The target was Cys-tRNA(Pro)/Cys-tRNA(Cys) deacylase from Bacilli.

Target sequence: MANQVEEYLTEKGIPFTVHELPVEQADGTAVLAEEPVDHDKIFKTLVMKGNKTGVVIAVVPLDARLDYKKAAKATGNRKIGLPPMEFVLEHTGYEHGANTPIGIRLNHPDYLLVFDESIQDYDKVIVSSGELGKAVELAASDLVELLHPEIENLLK

Starting minibinder: MSELERRLRSIREDVEDAIDEGAVDPGVTIEELIYAEAPFFPPAALRALEEELRRRRRRRRRRR

Co-folded model of the target and the binder:
Amino acid sequence: MANQVEEYLTEKGIPFTVHELPVEQADGTAVLAEEPVDHDKIFKTLVMKGNKTGVVIAVVPLDARLDYKKAAKATGNRKIGLPPMEFVLEHTGYEHGANTPIGIRLNHPDYLLVFDESIQDYDKVIVSSGELGKAVELAASDLVELLHPEIENLLK
Amino acid sequence: MSELERRLRSIREDVEDAIDEGAVDPGVTIEELIYAEAPFFPPAALRALEEELRRRRRRRRRRR
Repeated sequence: MANQVEEYLTEKGIPFTVHELPVEQADGTAVLAEEPVDHDKIFKTLVMKGNKTGVVIAVVPLDARLDYKKAAKATGNRKIGLPPMEFVLEHTGYEHGANTPIGIRLNHPDYLLVFDESIQDYDKVIVSSGELGKAVELAASDLVELLHPEIENLLK
Repeated sequence: MSELERRLRSIREDVEDAIDEGAVDPGVTIEELIYAEAPFFPPAALRALEEELRRRRRRRRRRR
């Protein structure tokens, strides 16, 4: 069954691939299951709270380190931070780890959405679908055109 | 170092950065920070990281 994000991309005629991540556990140890997806293309979606603007959605490469001062400046805030899960769920409807810029923009067009400028260097990117363990892969240019984010330097 | 270990270390560093920079609202737990930084990771891997971060923070408090 397709979720809201998959249905929206289909409606817009945007090509995308769904990735489902198998979960495996080794006996007595924590083991991350290997994914068939290129992790270098994964962007994480951080739901943050700015002292002047409220909800701020930042999209950055998975392994990149966010510069919180740059993010505050880019969004017109003096301070920006990570709120509790209860705040994220209340304001986006998504659990941690399932935040999707596509679903958030669709449901909350007034939230500030900022992508790190490095997204312009990617042909395709992978973002959460809004459902734990599922991601969508699509052209970076399609994602930017669909969501109209601010694009700023957000990384350390 | 394996790719898994590298990625888990990256998540740990992100969580520690947020804490050290004061970019964490009151009452936010280590688990919540990990999940904010680590989409698409299985819970078992993240739980082990949570335990490691709790141990590191206890050691830092005793030394400070």

All structures and binding effects here were predicted by computation, and none was measured.

## Trial 1: P39L

The binder's loop residue Pro39 rested against the target's Lys44, Leu62 and Gly97. The calculation disfavored leucine here, so the starting design remained the parent. Leu39 only grazed the target, and binder Glu37 and Phe40 each lost a contact. Proline's rigid ring probably held the loop in a shape that suited this surface.

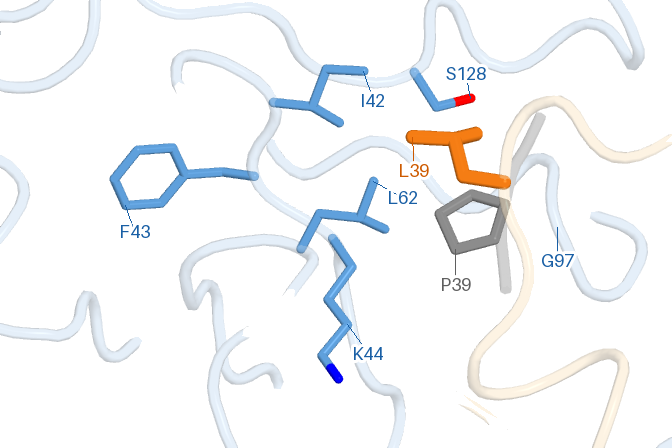
P39L, with the old side chain gray, the new one orange, and target residues including Lys44, Leu62 and Gly97 blue. The close-ups each come from a single predicted structure, whose polar contacts are dashed; the text counts only contacts that most of the models share.

## Trial 2: S10N/F40N

Ser10, in the binder's first helix, brushed target Asp63, while loop residue Phe40 lay against target Leu21, Ile42, Ser128 and Ala135. The pair of mutations was expected to hurt. Asn10 hydrogen-bonded to Asp63, and Asn40 to target Gly97, Ser128 and Gly133, but the Ile42 and Ala135 contacts disappeared. Polar bonds may have been a poor exchange for hydrophobic packing, though neither mutation was tested alone.

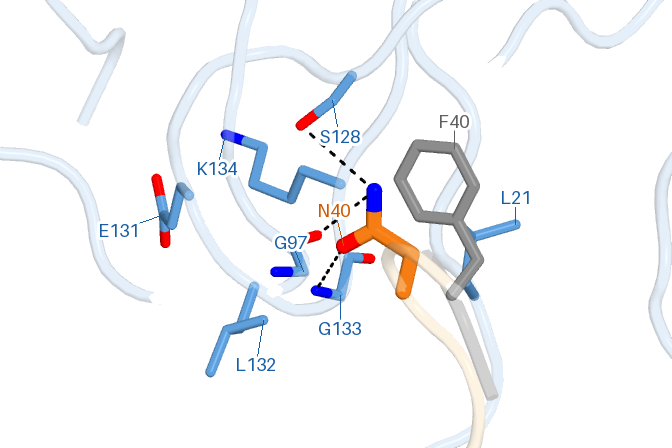
F40N near target Leu21, Gly97, Ser128 and Gly133.

## Trial 3: R7I

Binder Arg7, in the first helix, leaned on target His39 and hydrogen-bonded to it. Isoleucine made little predicted difference and was not kept. It touched target Leu62 instead, perhaps making up for the lost interaction.

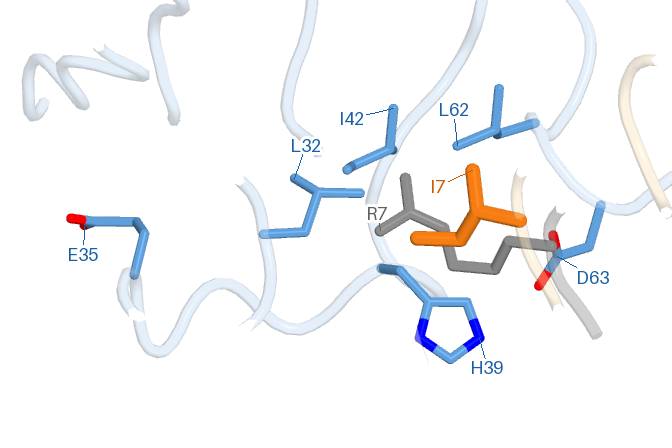
R7I with target His39, Leu62 and Asp63.

## Trial 4: E32M/A36L

In the binder's second helix, Glu32 contacted target Pro84, Met85 and His96 and hydrogen-bonded to the Met85 backbone. Ala36 skimmed target Thr45, Leu46 and His96. This combination was disfavored by the calculation. No reliable binding arrangement emerged, so contacts could not explain the result or assign it to either mutation.

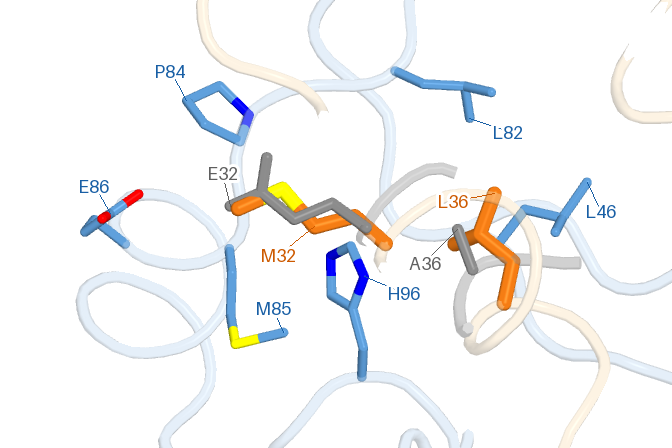
E32M/A36L beside target Leu46, Pro84, Met85 and His96.

## Trial 5: A23R/P42G

Both mutations fell in binder loops. Ala23 sat against target Tyr68 and shared a backbone hydrogen bond with target Leu82, whereas Pro42 scarcely reached target Leu32. The changes were expected to hurt badly, and the binder could not be placed with confidence. Crowding by arginine or loosening by glycine was plausible, but neither was established.

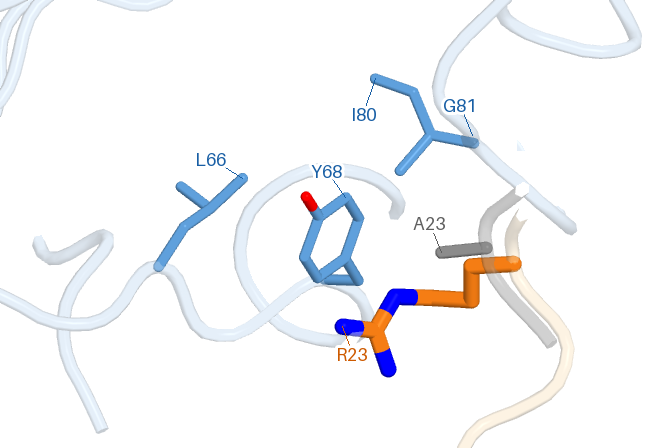
A23R with target Leu66, Tyr68, Ile80 and Gly81.

## Trial 6: L33F

Leu33, in the binder's second helix, met target Leu82. The calculation strongly disfavored phenylalanine. The modelled complex was too uncertain to give new contacts, but since both side chains are hydrophobic, the ring's size or shape was the likelier problem.

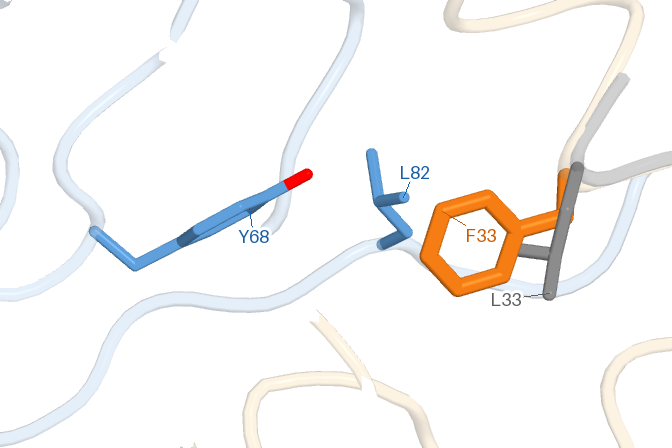
L33F beside target Tyr68 and Leu82.

## Trial 7: E37H

Further along that helix, Glu37 formed a salt bridge with target Lys44 and a hydrogen bond with target Tyr68. Histidine was expected to help, and E37H became part of the parent. His37 settled against target Lys44 and Leu46, while binder Arg7 lost its hydrogen bond to target His39. A largely neutral ring may have suited this partly hydrophobic spot better than a carboxylate, which is costly to remove from water.

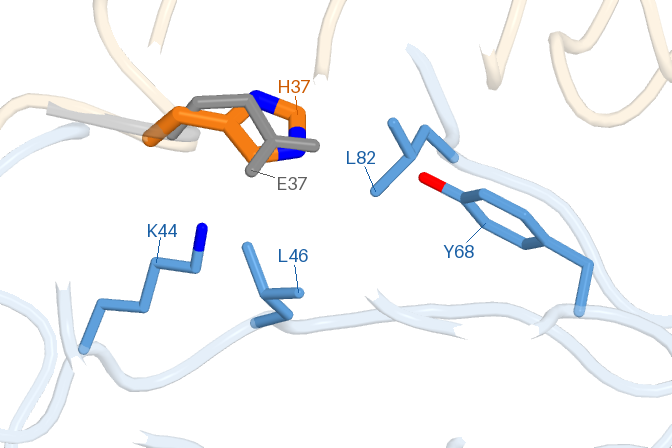
E37H among target Lys44, Leu46, Tyr68 and Leu82.

## Trial 8: E3T/D14W

In the binder's first helix, Glu3 lightly touched target His39, and Asp14 paired with target Lys44 while contacting target Arg65. The double mutant was disfavored by the calculation. Thr3 made no lasting contact. Trp14 reached target Leu46 and Leu82, and binder His37 lost its packing against Leu46. The bulky indole may have competed with histidine for space, though its effect was not isolated.

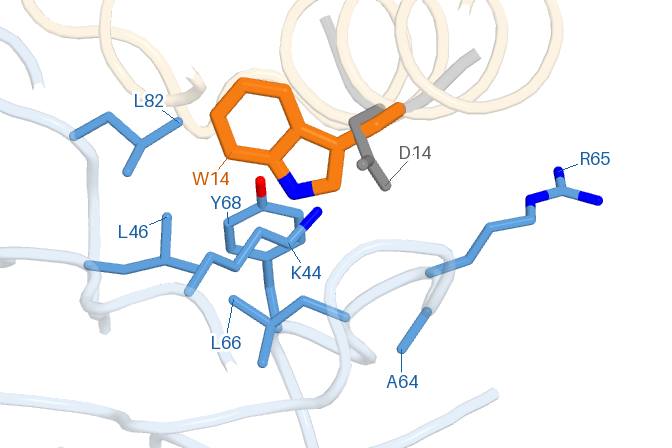
D14W with target Lys44, Leu46, Arg65 and Leu82.

## Trial 9: S10P

In this parent, binder Ser10 hydrogen-bonded to the backbone of target Asp63. The calculation was indifferent to proline, so serine stayed. Pro10 rested on Asp63, and other contacts shifted: binder His37 gained a hydrogen bond to target Tyr68, while binder Arg6 lost its salt bridge to Asp63. Gains and losses possibly cancelled, despite proline's tendency to disturb helices.

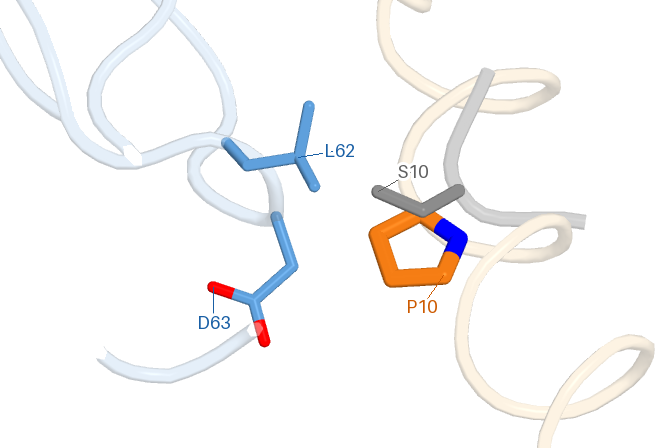
S10P next to target Leu62 and Asp63.

## Trial 10: V28T

Val28, in the loop after the binder's first helix, lay against target Pro83 and Pro84. Threonine was favored by the calculation and carried forward. It retained both proline contacts and added a hydrogen bond to the backbone of target Leu82. Binder Asp14 also gained hydrogen bonds to target Leu66 and Tyr68. Being shaped much like valine, threonine probably preserved the fit while satisfying a polar backbone group.

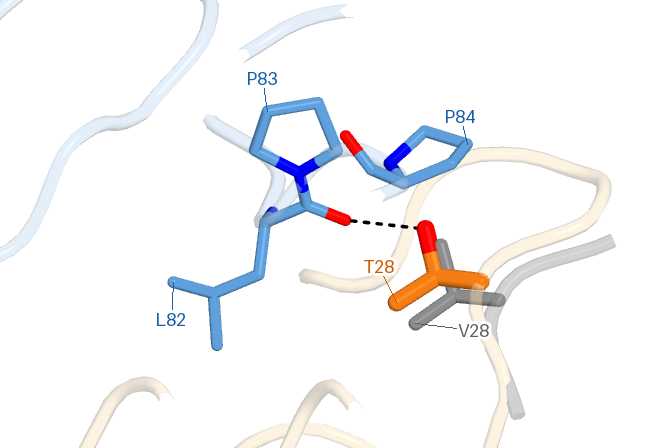
V28T with target Leu82, Pro83 and Pro84.

## Trial 11: E21Y/F40Y

Glu21, in the binder's first helix, formed a salt bridge with target Lys156 but sat near the like-charged target Asp67. Binder Phe40 still covered the target's Leu21 and Ile42 patch. Together, the tyrosines were expected to hurt. Tyr21 moved onto target Tyr68 and Lys69, and Tyr40 hydrogen-bonded to target Ser128 but lost target Ala135. Either the missing salt bridge or a hydroxyl in a mostly nonpolar site could have been responsible.

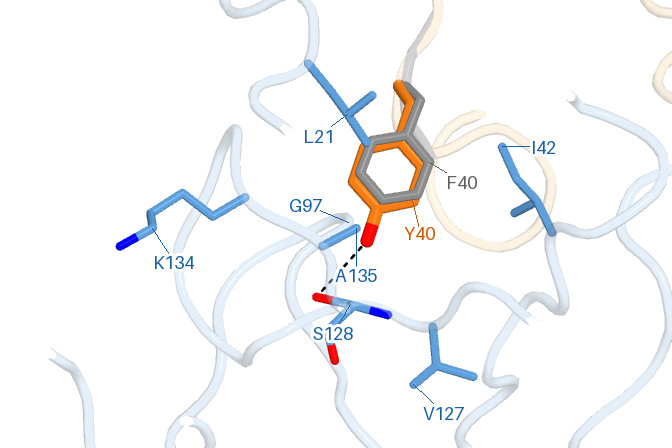
F40Y among target Leu21, Ile42, Ser128 and Ala135.

## Trial 12: F40L

Here only binder Phe40 changed, at its contact with target Leu21, Ile42, Ser128 and Ala135. Leucine was expected neither to help nor to hurt, and the parent stood. Leu40 shifted toward target Gly133, Lys134 and Ala135, suggesting that a nonpolar side chain could serve without being aromatic.

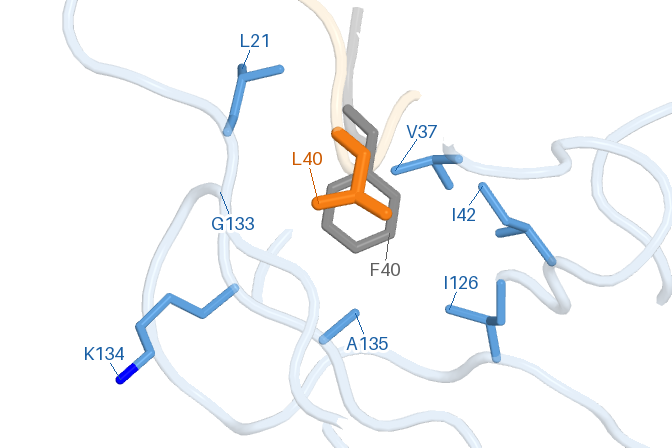
F40L near target Gly133, Lys134 and Ala135.

## Trial 13: E3N

Near the binder's N-terminus, Glu3 lay close to another negative residue, target Asp40. Asparagine left the prediction essentially unchanged and was not adopted. Asn3 found no stable partner, and the repulsion it removed was probably minor.

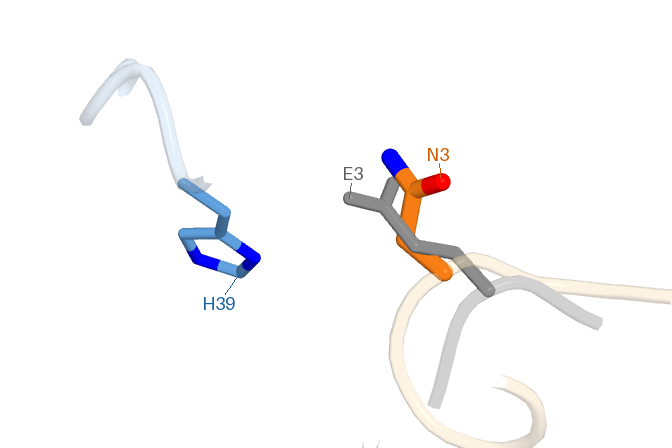
E3N with target His39.

## Trial 14: E21D/L33K

Binder Glu21 paired with target Lys156, and binder Leu33 made hydrophobic contact with target Leu82. These mutations were heavily disfavored by the calculation. Asp21 kept the salt bridge. Lys33 still touched Leu82 and hydrogen-bonded to target Tyr68, while binder Asp14 lost its bonds to target Leu66 and Tyr68. Given L33F, a need for leucine's shape and nonpolar character seemed likely, although E21D may have contributed.

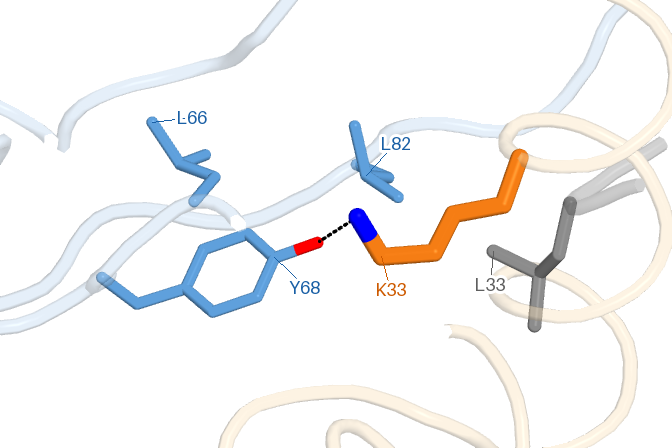
L33K beside target Leu66, Tyr68 and Leu82.

## Trial 15: F40L/A44S

Binder Phe40 occupied the target's Leu21 and Ile42 patch, whereas Ala44, in the binder's third helix, had no persistent target contact. The calculation showed no real preference, and neither mutation was retained. Ser44 also stayed off the target. This time Leu40 touched Leu21 and Ile42 as well as target Gly133, Lys134 and Ala135, again suggesting that leucine could stand in for phenylalanine.

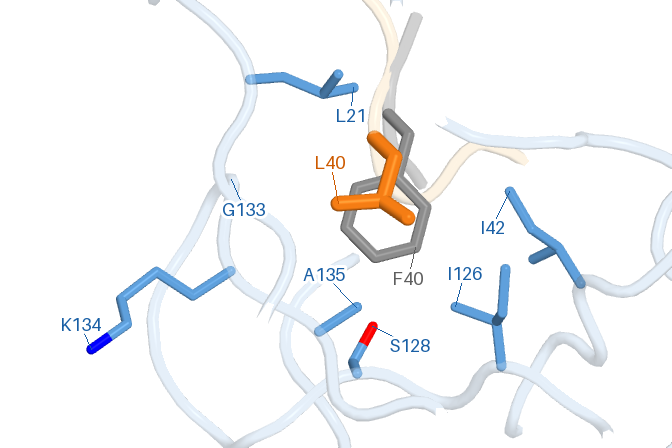
F40L with target Leu21, Ile42, Gly133, Lys134 and Ala135.

## Trial 16: S10R/D14N

Binder Ser10 hydrogen-bonded to the backbone of target Asp63. One helical turn away, Asp14 had a salt bridge to target Lys44 and hydrogen bonds to target Leu66 and Tyr68. This pair was expected to help, and both mutations entered the parent.

Arg10 kept the backbone bond and stretched along target Asp63, Ala64 and Arg65. Asn14 hydrogen-bonded to the backbone at target Ala64 and Leu66 and had a backbone-mediated bond with Tyr68, while binder His37 gained a hydrogen bond to Lys44. A closer match to this target loop may have outweighed the salt bridges lost at binder positions 13, 14 and 17. Neither mutation could be credited separately.

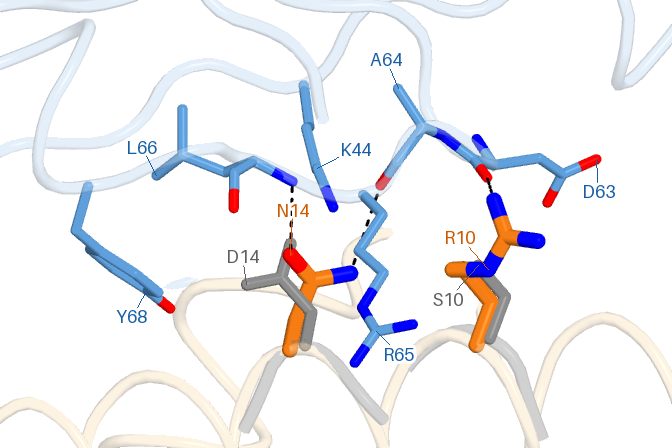
S10R/D14N with target Lys44, Asp63, Ala64, Arg65, Leu66 and Tyr68.

## Trial 17: E32R

Binder Glu32 still touched target Pro84, Met85 and His96 and hydrogen-bonded to the Met85 backbone. The calculation disfavored reversing its charge, so glutamate stayed. Arg32 bonded to the backbone at target Val47 and Pro83 and still touched Met85, but gave up the other interactions. Glutamate can accept a hydrogen bond from a backbone NH, a role that probably neither arginine nor the earlier methionine could fill.

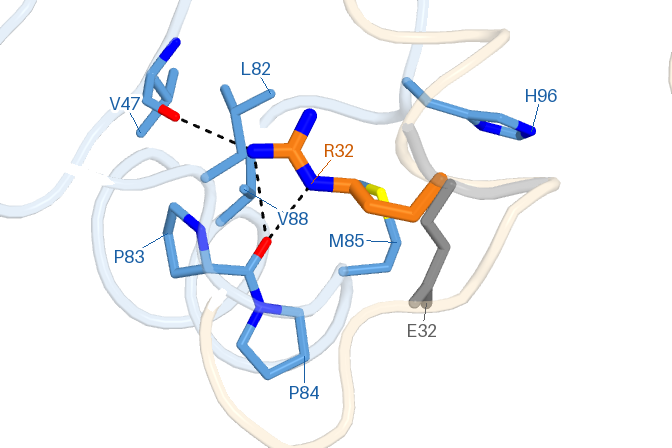
E32R near target Val47, Pro83, Pro84, Met85 and His96.

## The final design and what the predictions favored

The best design carried S10R/D14N/V28T/E37H. The calculation strongly favored it over the start, and its interface was predicted with confidence.

Final sequence: MSELERRLRRIRENVEDAIDEGAVDPGTTIEELIYAHAPFFPPAALRALEEELRRRRRRRRRRR

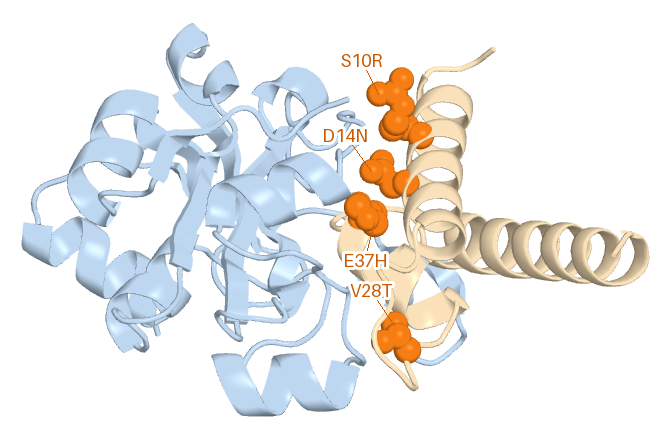
The final complex, with the target pale blue, the binder pale orange and the side chains changed by S10R/D14N/V28T/E37H as orange spheres.

The predictions favored a binder that combined close packing with hydrogen bonds to the target's backbone. On the binder, that meant Arg10 and Asn14 together along the target's Asp63 to Leu66 loop, a small hydroxyl-bearing Thr28 beside target Leu82, and a His37 ring against target Leu46. They also favored keeping binder Glu32 as an acceptor for target Met85, Leu33 against Leu82, and the compact Pro39. Binder position 40 appeared to need a hydrophobic side chain, either phenylalanine or leucine, while positions 3, 7 and 44 tolerated the substitutions tried.

The clearest binder changes to avoid were an aromatic ring at 33, arginine at 32 and leucine at 39. Bulk at 14, 23 or 36, lysine at 33 and polar groups at 40 were also suspect, though tested only in pairs. Salt bridges were not always worth preserving: both of the binder's original bridges to target Lys44 were gone in the design the predictions favored most.